# Fitting a minibinder to a CENP-V/GFA domain

A surface that mixes nonpolar and charged groups poses a double problem. A binder must cover aromatic and sulfur-containing side chains while offering partners to the polar groups that it strips of water. The site considered here, on a CENP-V/GFA domain-containing protein from Apatococcus, is such a surface, and the binder is a helical miniprotein of 69 residues.

Target sequence: MFSSVKQASSDQNADEESKTRPPYTVSPEAREPFQRKYTGACYCGNVEIAASGDPVDVRVCHCHSCQRTHGASYQWSAFFKKDQVLFTKGLDSLEFYNTETRTPHHKLPVKILCKDCHAPVGDEGRNMMLVFPTVFDWKDGKMPDSFKPRCHMFYGDRTFDIQDGVPKFEGMKDDSEMLPECADG

Starting binder: GELAELKEEIRERAEDLEDEEDYRKAIKVMKKYFKEYRKRRKKGIDSEEDREFMAIMSMSIWADYEYMQ

A model of the two together, with the target as the first chain:
């Protein structure tokens, strides 16, 4: 039984917890040095969010659940590691909704919304935080290239053809048939 | 049916995801589920519930695994 083993185990546990810590439970000490490369808000402004860097991936999901939960043609999501995201205002204005159980149960994976204006802001997973890019206030009014979609998922359920030259998958990225952009393709 | 059994197994495994092996096992079952769903869809059998389940589980399990490293 060696102190190095105890120290390594303790450091590993703290590192693991940091990777899964929700963006709304961050300590004041961790909030202060957080780099706010991108900032955004819900429609009414009661909830504000920041990202410390570029997303690690960006995808569009066309499934019917995404259409209904957003009242939109698809769900556009920027993928972040959880430690890249911080809620900077309105922690008491957050509302949680579990789409699998169709209940407001706060159990991962969960959709995060503003309880006041009902705007969806993101989806929380165990290791990832998704933010919907339109919540961000782009400094010069122009979305950075890093937020452009890199693939489309469940494209067979699309409401219309998307001719953006980006890969389209029948289901999950890299585990389903790629589809042509146009039905007549 | 076979889809219902695979779906329930995915749900059970999703409740107990702790390490990389748990994720790999869950993803293996998810791939079987996706394959069976695709067979049914090619035959004209379509289910909104199954499409929703696939999308949700892809995000909660598969995406989490991909960036777990």
């Amino acid at each position: 039984m060696f102190s190095s083993v105890k120290q390594a185990s303790s450091d590993q546990n703290a590192d693991e917890e940091s990777k899964t810590r929700p963006p709304y439970t961050v300590s004041p000490e961790a909030r202060e040095p957080f780099q706010r490369k991108y900032t955004g808000a819900c429609y009414c402004g009661n909830v504000e969010i920041a990202a410390s860097g570029d997303p690690v991936d960006v995808r569009v999901c066309h499934c019917h659940s995404c259409q209904r939960t957003h009242g939109a043609s698809y769900q556009w999501s920027a993928f972040f590691k959880k430690d890249q995201v911080l809620f900077t205002k309105g922690l008491d204005s957050l509302e949680f909704y579990n789409t699998e159980t169709r209940t407001p149960h706060h159990k991962l994976p969960v959709k995060i919304l503003c309880k006041d204006c009902h705007a969806p802001v993101g989806d929380e997973g165990r290791n990832m935080m998704l933010v919907f890019p339109t919540v961000f206030d782009w400094k010069d009014g122009k979305m950075p290239d890093s937020f452009k979609p890199r693939c489309h998922m469940f494209y067979g359920d699309r409401t219309f053809d998307i001719q953006d030259g980006v890969p389209k998958f029948e289901g999950m990225k890299d585990d389903s048939e790629m589809l042509p952009e146009c039905a007549d393709g | 049916g076979e889809l219902a059994e695979l779906k329930e197994e995915i749900r059970e495994r999703a409740e107990d995801l702790e390490d990389e092996e748990d994720y790999r096992k869950a993803i293996k079952v998810m791939k079987k589920y996706f394959k069976e769903y695709r067979k049914r869809r090619k035959k004209g059998i379509d289910s909104e519930e199954d499409r929703e389940f696939m999308a949700i589980m892809s995000m909660s399990i598969w995406a989490d695994y991909e960036y777990m490293q």

All structures and outcomes here are computed predictions, untested by experiment. Each design is made from the reference, the best binder so far, and compared with it. Replacements are always in the binder and carry forward only when a design becomes the reference.

## 1. Asp64Glu

Asp64Glu leaves predicted affinity about the same. Asp64, on the binder's third helix, hydrogen-bonds to the backbone of the target loop formed by Arg126, Asn127 and Met128. Glutamate, one methylene longer, trades the Met128 bond for one to the Asn127 side chain. The loop appears to accommodate either acid.

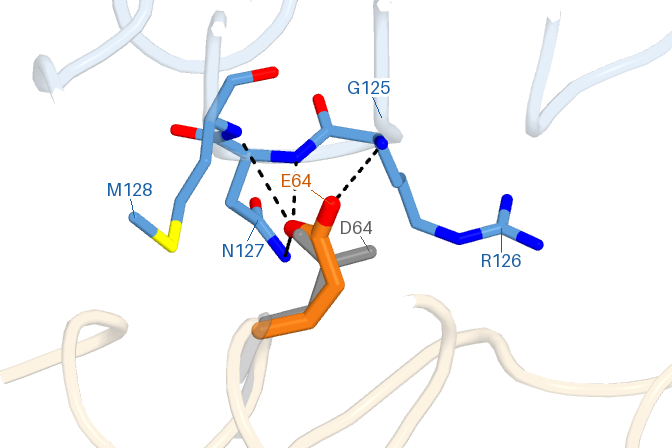
Asp64Glu is shown with the old side chain in gray, the new one in orange, and target Gly125, Arg126, Asn127 and Met128 in blue. Each close-up shows one of several predicted models, with close polar atoms joined by dashes; the text goes by what most predictions agree on, which may be fewer bonds.

## 2. Glu48Asp + Trp62Glu

Glu48Asp + Trp62Glu performs on a par with the reference in silico. Shortening residue 48 removes its salt bridge to target Arg68. Trp62 lies against target Met172 and Asp175, whereas Glu62 keeps the Met172 contact and pairs with target Arg59. New ion pairs, including one between binder Glu66 and target Lys173, may offset the losses.

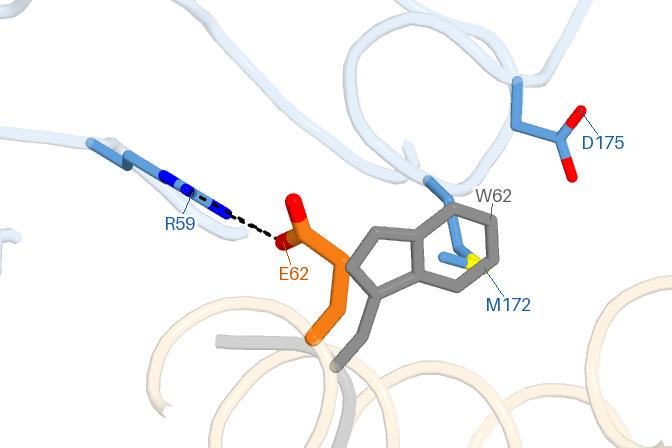
Trp62Glu is shown with target Arg59, Met172 and Asp175.

## 3. Arg51His + Ile56Asn

With Arg51His + Ile56Asn, predicted binding is essentially unchanged. Arg51 hydrogen-bonds to target His64 and pairs with target Asp157; histidine instead hydrogen-bonds to Asp157 and rests against target Phe154. Residue 56 exchanges packing against target Thr99 and Glu100 for a hydrogen bond to target Ser65. The trades seem to balance.

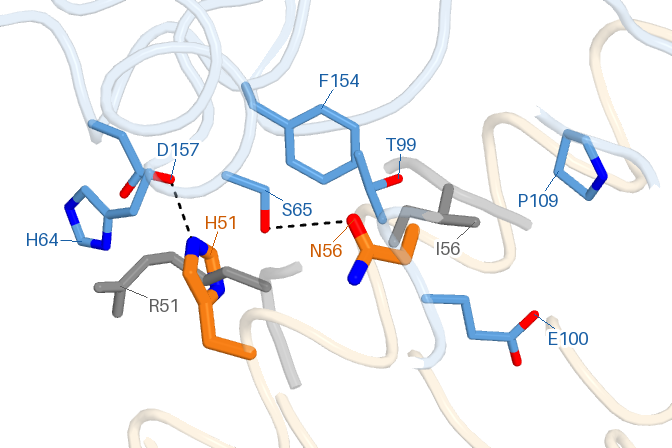
Arg51His + Ile56Asn is shown among target residues including His64, Ser65, Thr99, Phe154 and Asp157.

## 4. Ser60Met + Asp64Ser

Ser60Met + Asp64Ser brings neither a predicted gain nor a loss. Methionine extends the reach of position 60 beyond target Pro109 to Asp123 and Leu130, while Ser64 gives up the hydrogen bonds to the target loop. Either the added packing compensates, or those bonds contribute less than their appearance suggests.

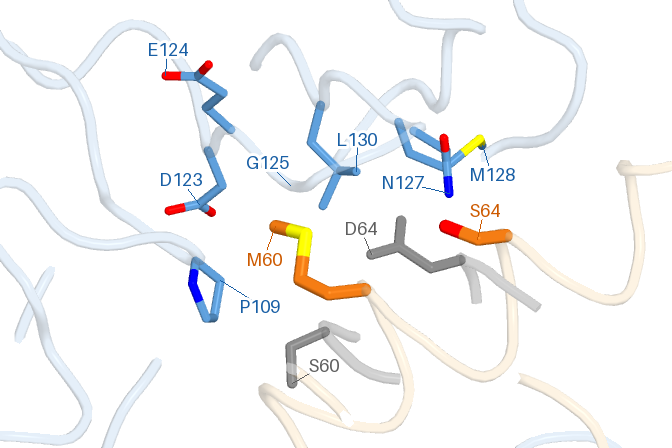
Ser60Met + Asp64Ser is shown among target residues including Pro109, Asp123, Asn127, Met128 and Leu130.

## 5. Glu52Gln

Predicted affinity holds steady with Glu52Gln. Both side chains lie against target Ser65, and the salt bridge to target Arg102 becomes a hydrogen bond. A neutral polar partner evidently suffices here, and the starting binder remains the reference.

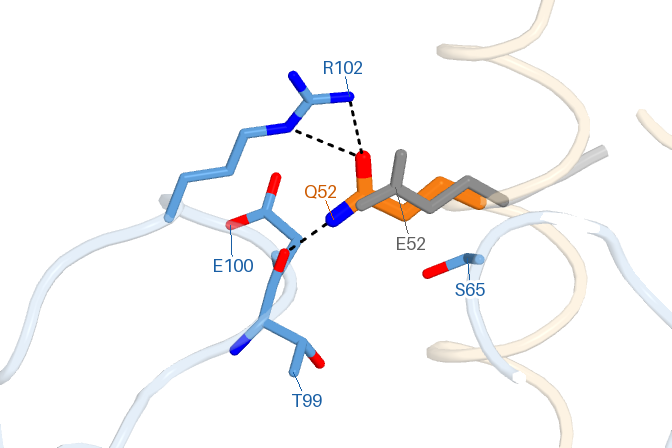
Glu52Gln is shown with target Ser65, Thr99, Glu100 and Arg102.

## 6. Arg51Tyr

Arg51Tyr is predicted to boost binding, and this design becomes the reference. Local contacts do not explain the gain: the links to target His64 and Asp157 disappear, and tyrosine finds no lasting partner. Elsewhere, binder Phe34 and Tyr37 take over from binder Met54 against target Phe154. The benefit may therefore be indirect, through a shift that brings aromatic rings of the binder's second helix into the interface.

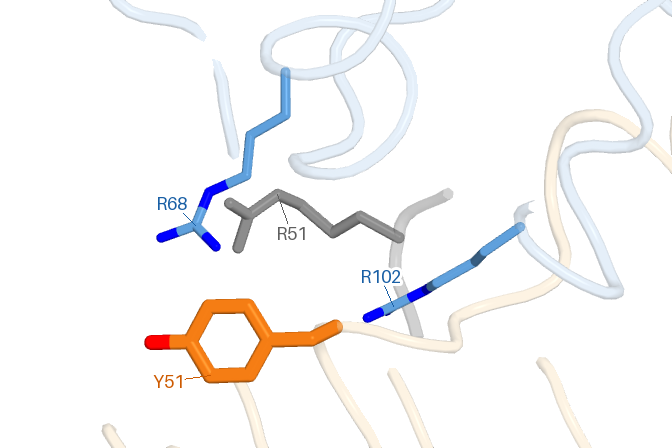
Arg51Tyr is shown with target Arg68 and Arg102, with the old binder superimposed on the new pose.

## 7. Phe53Arg + Glu66Asp

Phe53Arg + Glu66Asp outperforms the reference in silico, so both replacements join Tyr51. Residue 53 loses a backbone hydrogen bond to target Ser65, which the arginine only grazes. Asp66 preserves the salt bridge to target Arg59. A shorter acid may sacrifice less flexibility in forming that pair, but the contacts offer no clear cause, and neither replacement is tested alone.

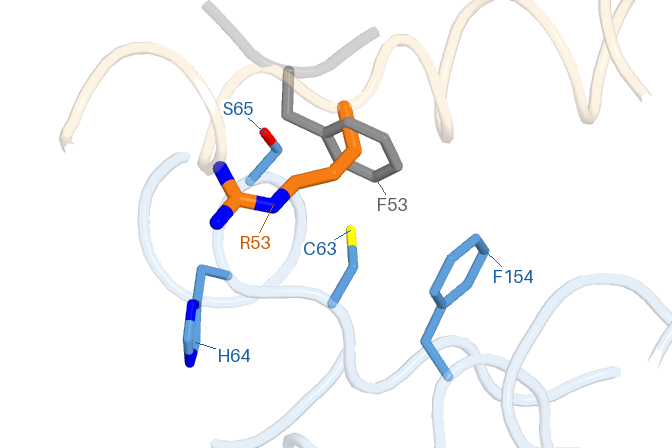
Phe53Arg is shown with target Cys63, His64, Ser65 and Phe154.

## 8. Arg11Leu + Arg41Met

Arg11Leu + Arg41Met makes little difference to predicted binding and is not kept. Leu11 still touches target Glu100 but cannot form the arginine's salt bridge, and Met41 loses the one to target Asp157. These ion pairs seem dispensable, as is common where water competes for the charges.

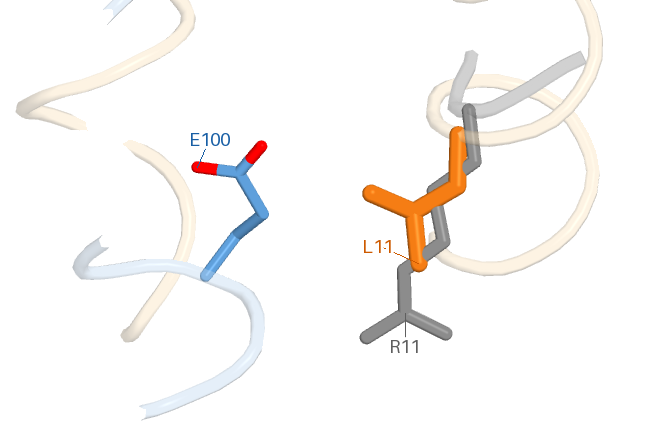
Arg11Leu is shown beside target Glu100.

## 9. Leu17Glu + Ala55Leu + Asp64Phe

Leu17Glu + Ala55Leu + Asp64Phe causes a large predicted loss. In the reference, Leu17 touches target Arg126, Ala55 sits against target Cys63 and Phe154, and Asp64 bonds to the target loop. The variant cannot be placed reliably, so its contacts are unknown. Crowding at position 55 is plausible, as is a poor fit of phenylalanine against polar backbone, but the effects cannot be separated.

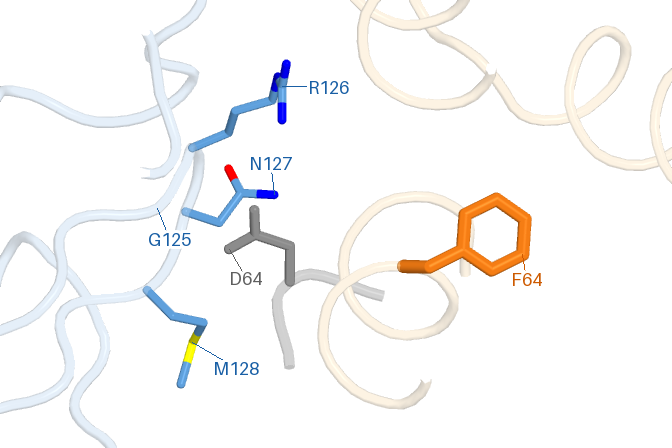
Asp64Phe is overlaid on the reference pose beside target Gly125, Arg126, Asn127 and Met128.

## 10. Arg11Tyr + Glu18Arg + Ala55Gln

Predicted affinity decreases sharply with Arg11Tyr + Glu18Arg + Ala55Gln. Again, no trustworthy arrangement of the complex emerges. Binder Glu18 has no persistent partner in the reference, and binder Arg11 proves replaceable in design 8. Suspicion thus falls on Gln55, which may be too large for the space beside target Cys63 and Phe154.

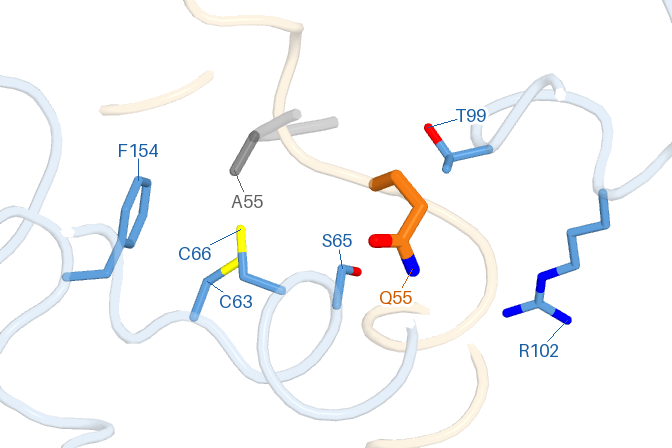
Ala55Gln is overlaid on the reference pose among target residues including Cys63, Ser65, Cys66 and Phe154.

## 11. Ala55Glu + Asp64Asn

The Ala55Glu + Asp64Asn design is predicted to bind far more weakly. Asn64 retains the hydrogen bonds to the target loop's backbone, although without a charge. Glu55 still meets target Cys63 and Phe154 but brings its carboxylate near target Asp157, and binder Met59 loses contact with target Phe79. Bulk and repulsion at position 55 are the likelier causes, though Asn64 may contribute.

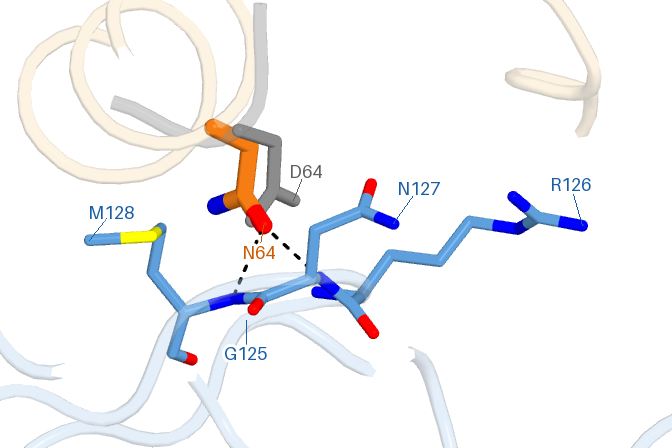
Asp64Asn is shown with target Gly125, Arg126, Asn127 and Met128.

## 12. Ser60His + Trp62Gln + Tyr67Phe

Ser60His + Trp62Gln + Tyr67Phe yields a predicted gain, and all three enter the reference. His60 keeps the contact with target Pro109 and adds a hydrogen bond to target Asp123. Gln62 stays against target Met172, leaves Asp175 and bonds to the backbone of Lys173. Phe67 loses tyrosine's hydrogen bond to target Asp57 but adds target Phe79 to its nonpolar neighbors, Val56 and Met128. Binder Tyr51 also gains a hydrogen bond to target Asp157. Better polar pairing and better packing may both help, but their shares are unknown.

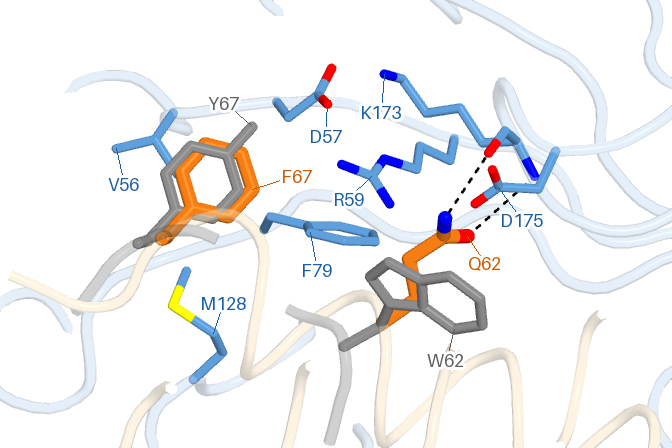
Tyr67Phe + Trp62Gln is shown with target Val56, Asp57, Arg59, Phe79, Met128, Lys173 and Asp175.

## 13. Lys31Gln + Tyr51Glu + Ser58Gly

Lys31Gln + Tyr51Glu + Ser58Gly is predicted to diminish binding greatly. Gln31 reduces a salt bridge with target Asp175 to a hydrogen bond. Glu51 abandons the tyrosine's contacts with target Phe154 and Asp157, perhaps repelled by the latter. Gly58 nearly loses touch with target Met172, and glycine also tends to destabilize helices. Any of these could contribute.

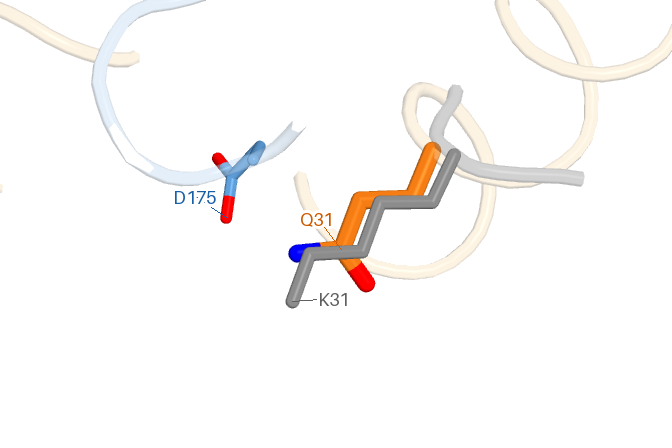
Lys31Gln is shown beside target Asp175.

## 14. Glu48Tyr + Ala55Ser

Glu48Tyr + Ala55Ser underperforms in silico. Glu48 has no stable partner in this reference, whereas tyrosine lies against target His64 and hydrogen-bonds to target Arg68. Ser55 keeps alanine's neighbors, but binder Met59 and Phe67 lose contact with target Cys66 and Phe79, respectively. A hydroxyl in the nonpolar setting of position 55, or the missing charge at 48, may outweigh the new contacts.

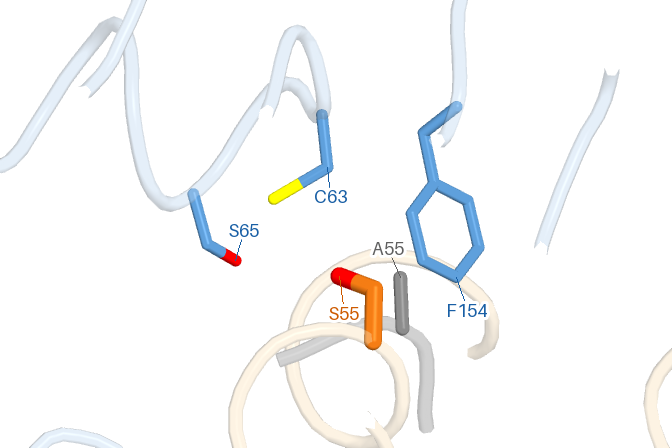
Ala55Ser is shown with target Cys63, Ser65 and Phe154.

## 15. Met57Thr

A large predicted loss follows from Met57Thr alone. Methionine rests against target Glu100, while threonine hydrogen-bonds to it. Nearby, binder Glu52 loses its salt bridge to target Arg102, and binder Met59 leaves target Cys61. Threonine branches at its beta carbon and suits helices poorly, so it may disturb the main binding helix.

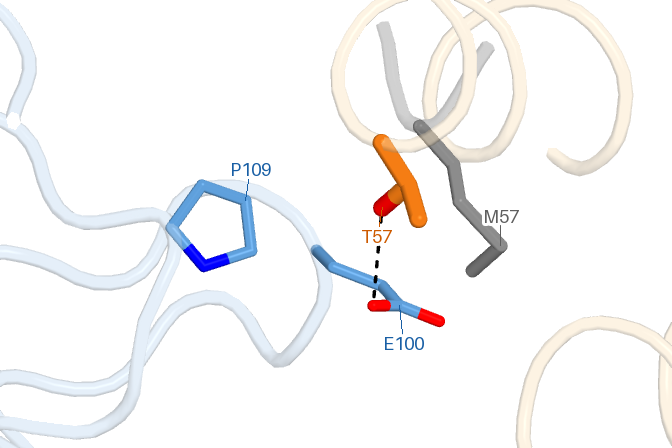
Met57Thr is shown with target Glu100 and Pro109.

## 16. Glu15Ala

Glu15Ala is predicted to bind about as tightly as the reference. Alanine removes the salt bridge to target Lys107 and makes no lasting contact in its place. As in design 8, an ion pair from the binder's first helix appears to add little.

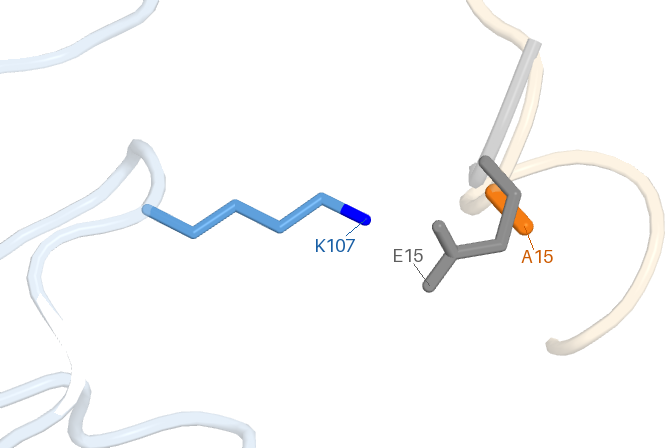
Glu15Ala is shown beside target Lys107.

## 17. Ile45Glu + Glu49Asp

With Ile45Glu + Glu49Asp, predicted affinity decreases. Residue 45, in a binder loop, has no regular target partner in either form, and Asp49 keeps the salt bridge to target Arg102 while losing the packing against it. The contacts of binder Met59 with target Cys66 and binder Phe67 with target Phe79 also lapse. The helix may sit differently, but the cause is uncertain.

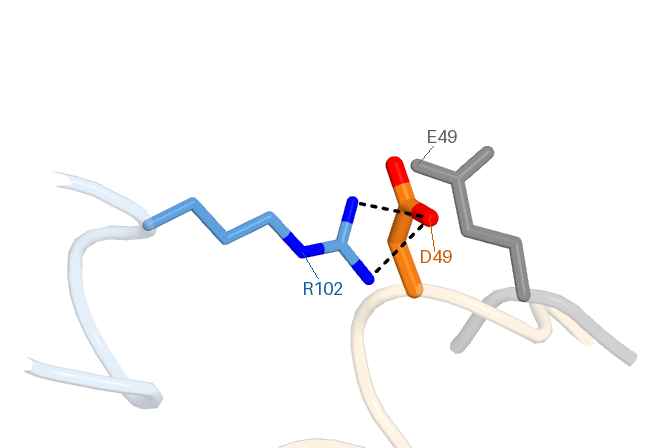
Glu49Asp is shown beside target Arg102.

## 18. Glu48Gln

Glu48Gln underperforms by a wide margin in silico. Glutamine gains a hydrogen bond to target His64 where glutamate has no stable contact, so the local picture does not explain the loss. Binder Met59 and Phe67 again leave target Cys66 and Phe79. Longer-range attraction to target Arg68 may matter, which would fit the tolerance of Asp48 in design 2 and the loss with Tyr48 in design 14.

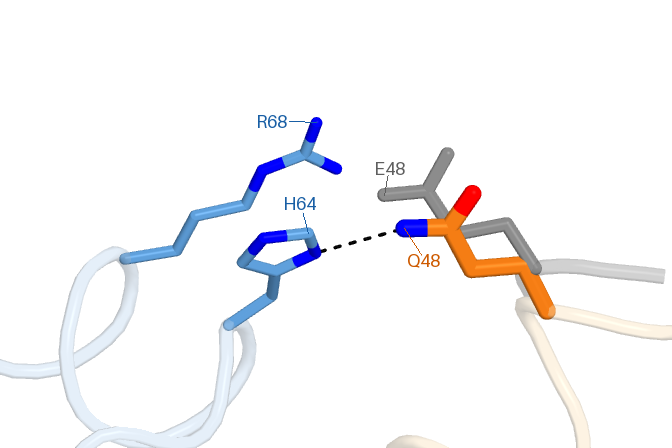
Glu48Gln is shown with target His64 and Arg68.

## What the predictions favor

The best binder overall is design 12, which carries Arg51Tyr + Phe53Arg + Ser60His + Trp62Gln + Glu66Asp + Tyr67Phe and is predicted to bind far more tightly than the starting binder.

Final binder: GELAELKEEIRERAEDLEDEEDYRKAIKVMKKYFKEYRKRRKKGIDSEEDYERMAIMSMHIQADYDFMQ

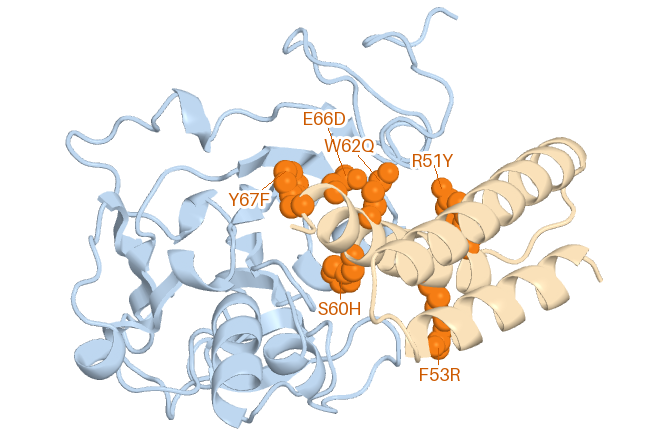
The final complex is shown with the target in pale blue, the binder in pale orange, and side chains that differ from the start as orange spheres.

The predictions favor an interface carried by the binder's third helix. Its nonpolar core places Ala55 against target Cys63 and Phe154, Met59 against target Cys61, Cys66 and Met153, and Phe67 against target Val56, Phe79 and Met128. Binder Phe34 adds support from the second helix. Tyr51, beside target Phe154 and Asp157, is the only replacement with a predicted gain in isolation.

Around this core, the favored binder matches polar groups: His60 to target Asp123, Gln62 to the backbone of target Lys173, and Asp66 to target Arg59. These choices, like Arg53 and Phe67, are supported only in combination. Either acid at binder position 64 suits the target loop, while the salt bridges from binder positions 11, 15, 41 and 52 appear optional.

The predictions disfavor threonine in place of binder Met57 and removal of the acid at binder position 48, even when a hydrogen bond is gained. They also argue against anything larger or more polar than alanine at binder position 55: although that position is never changed alone, every design that alters it shows a predicted loss.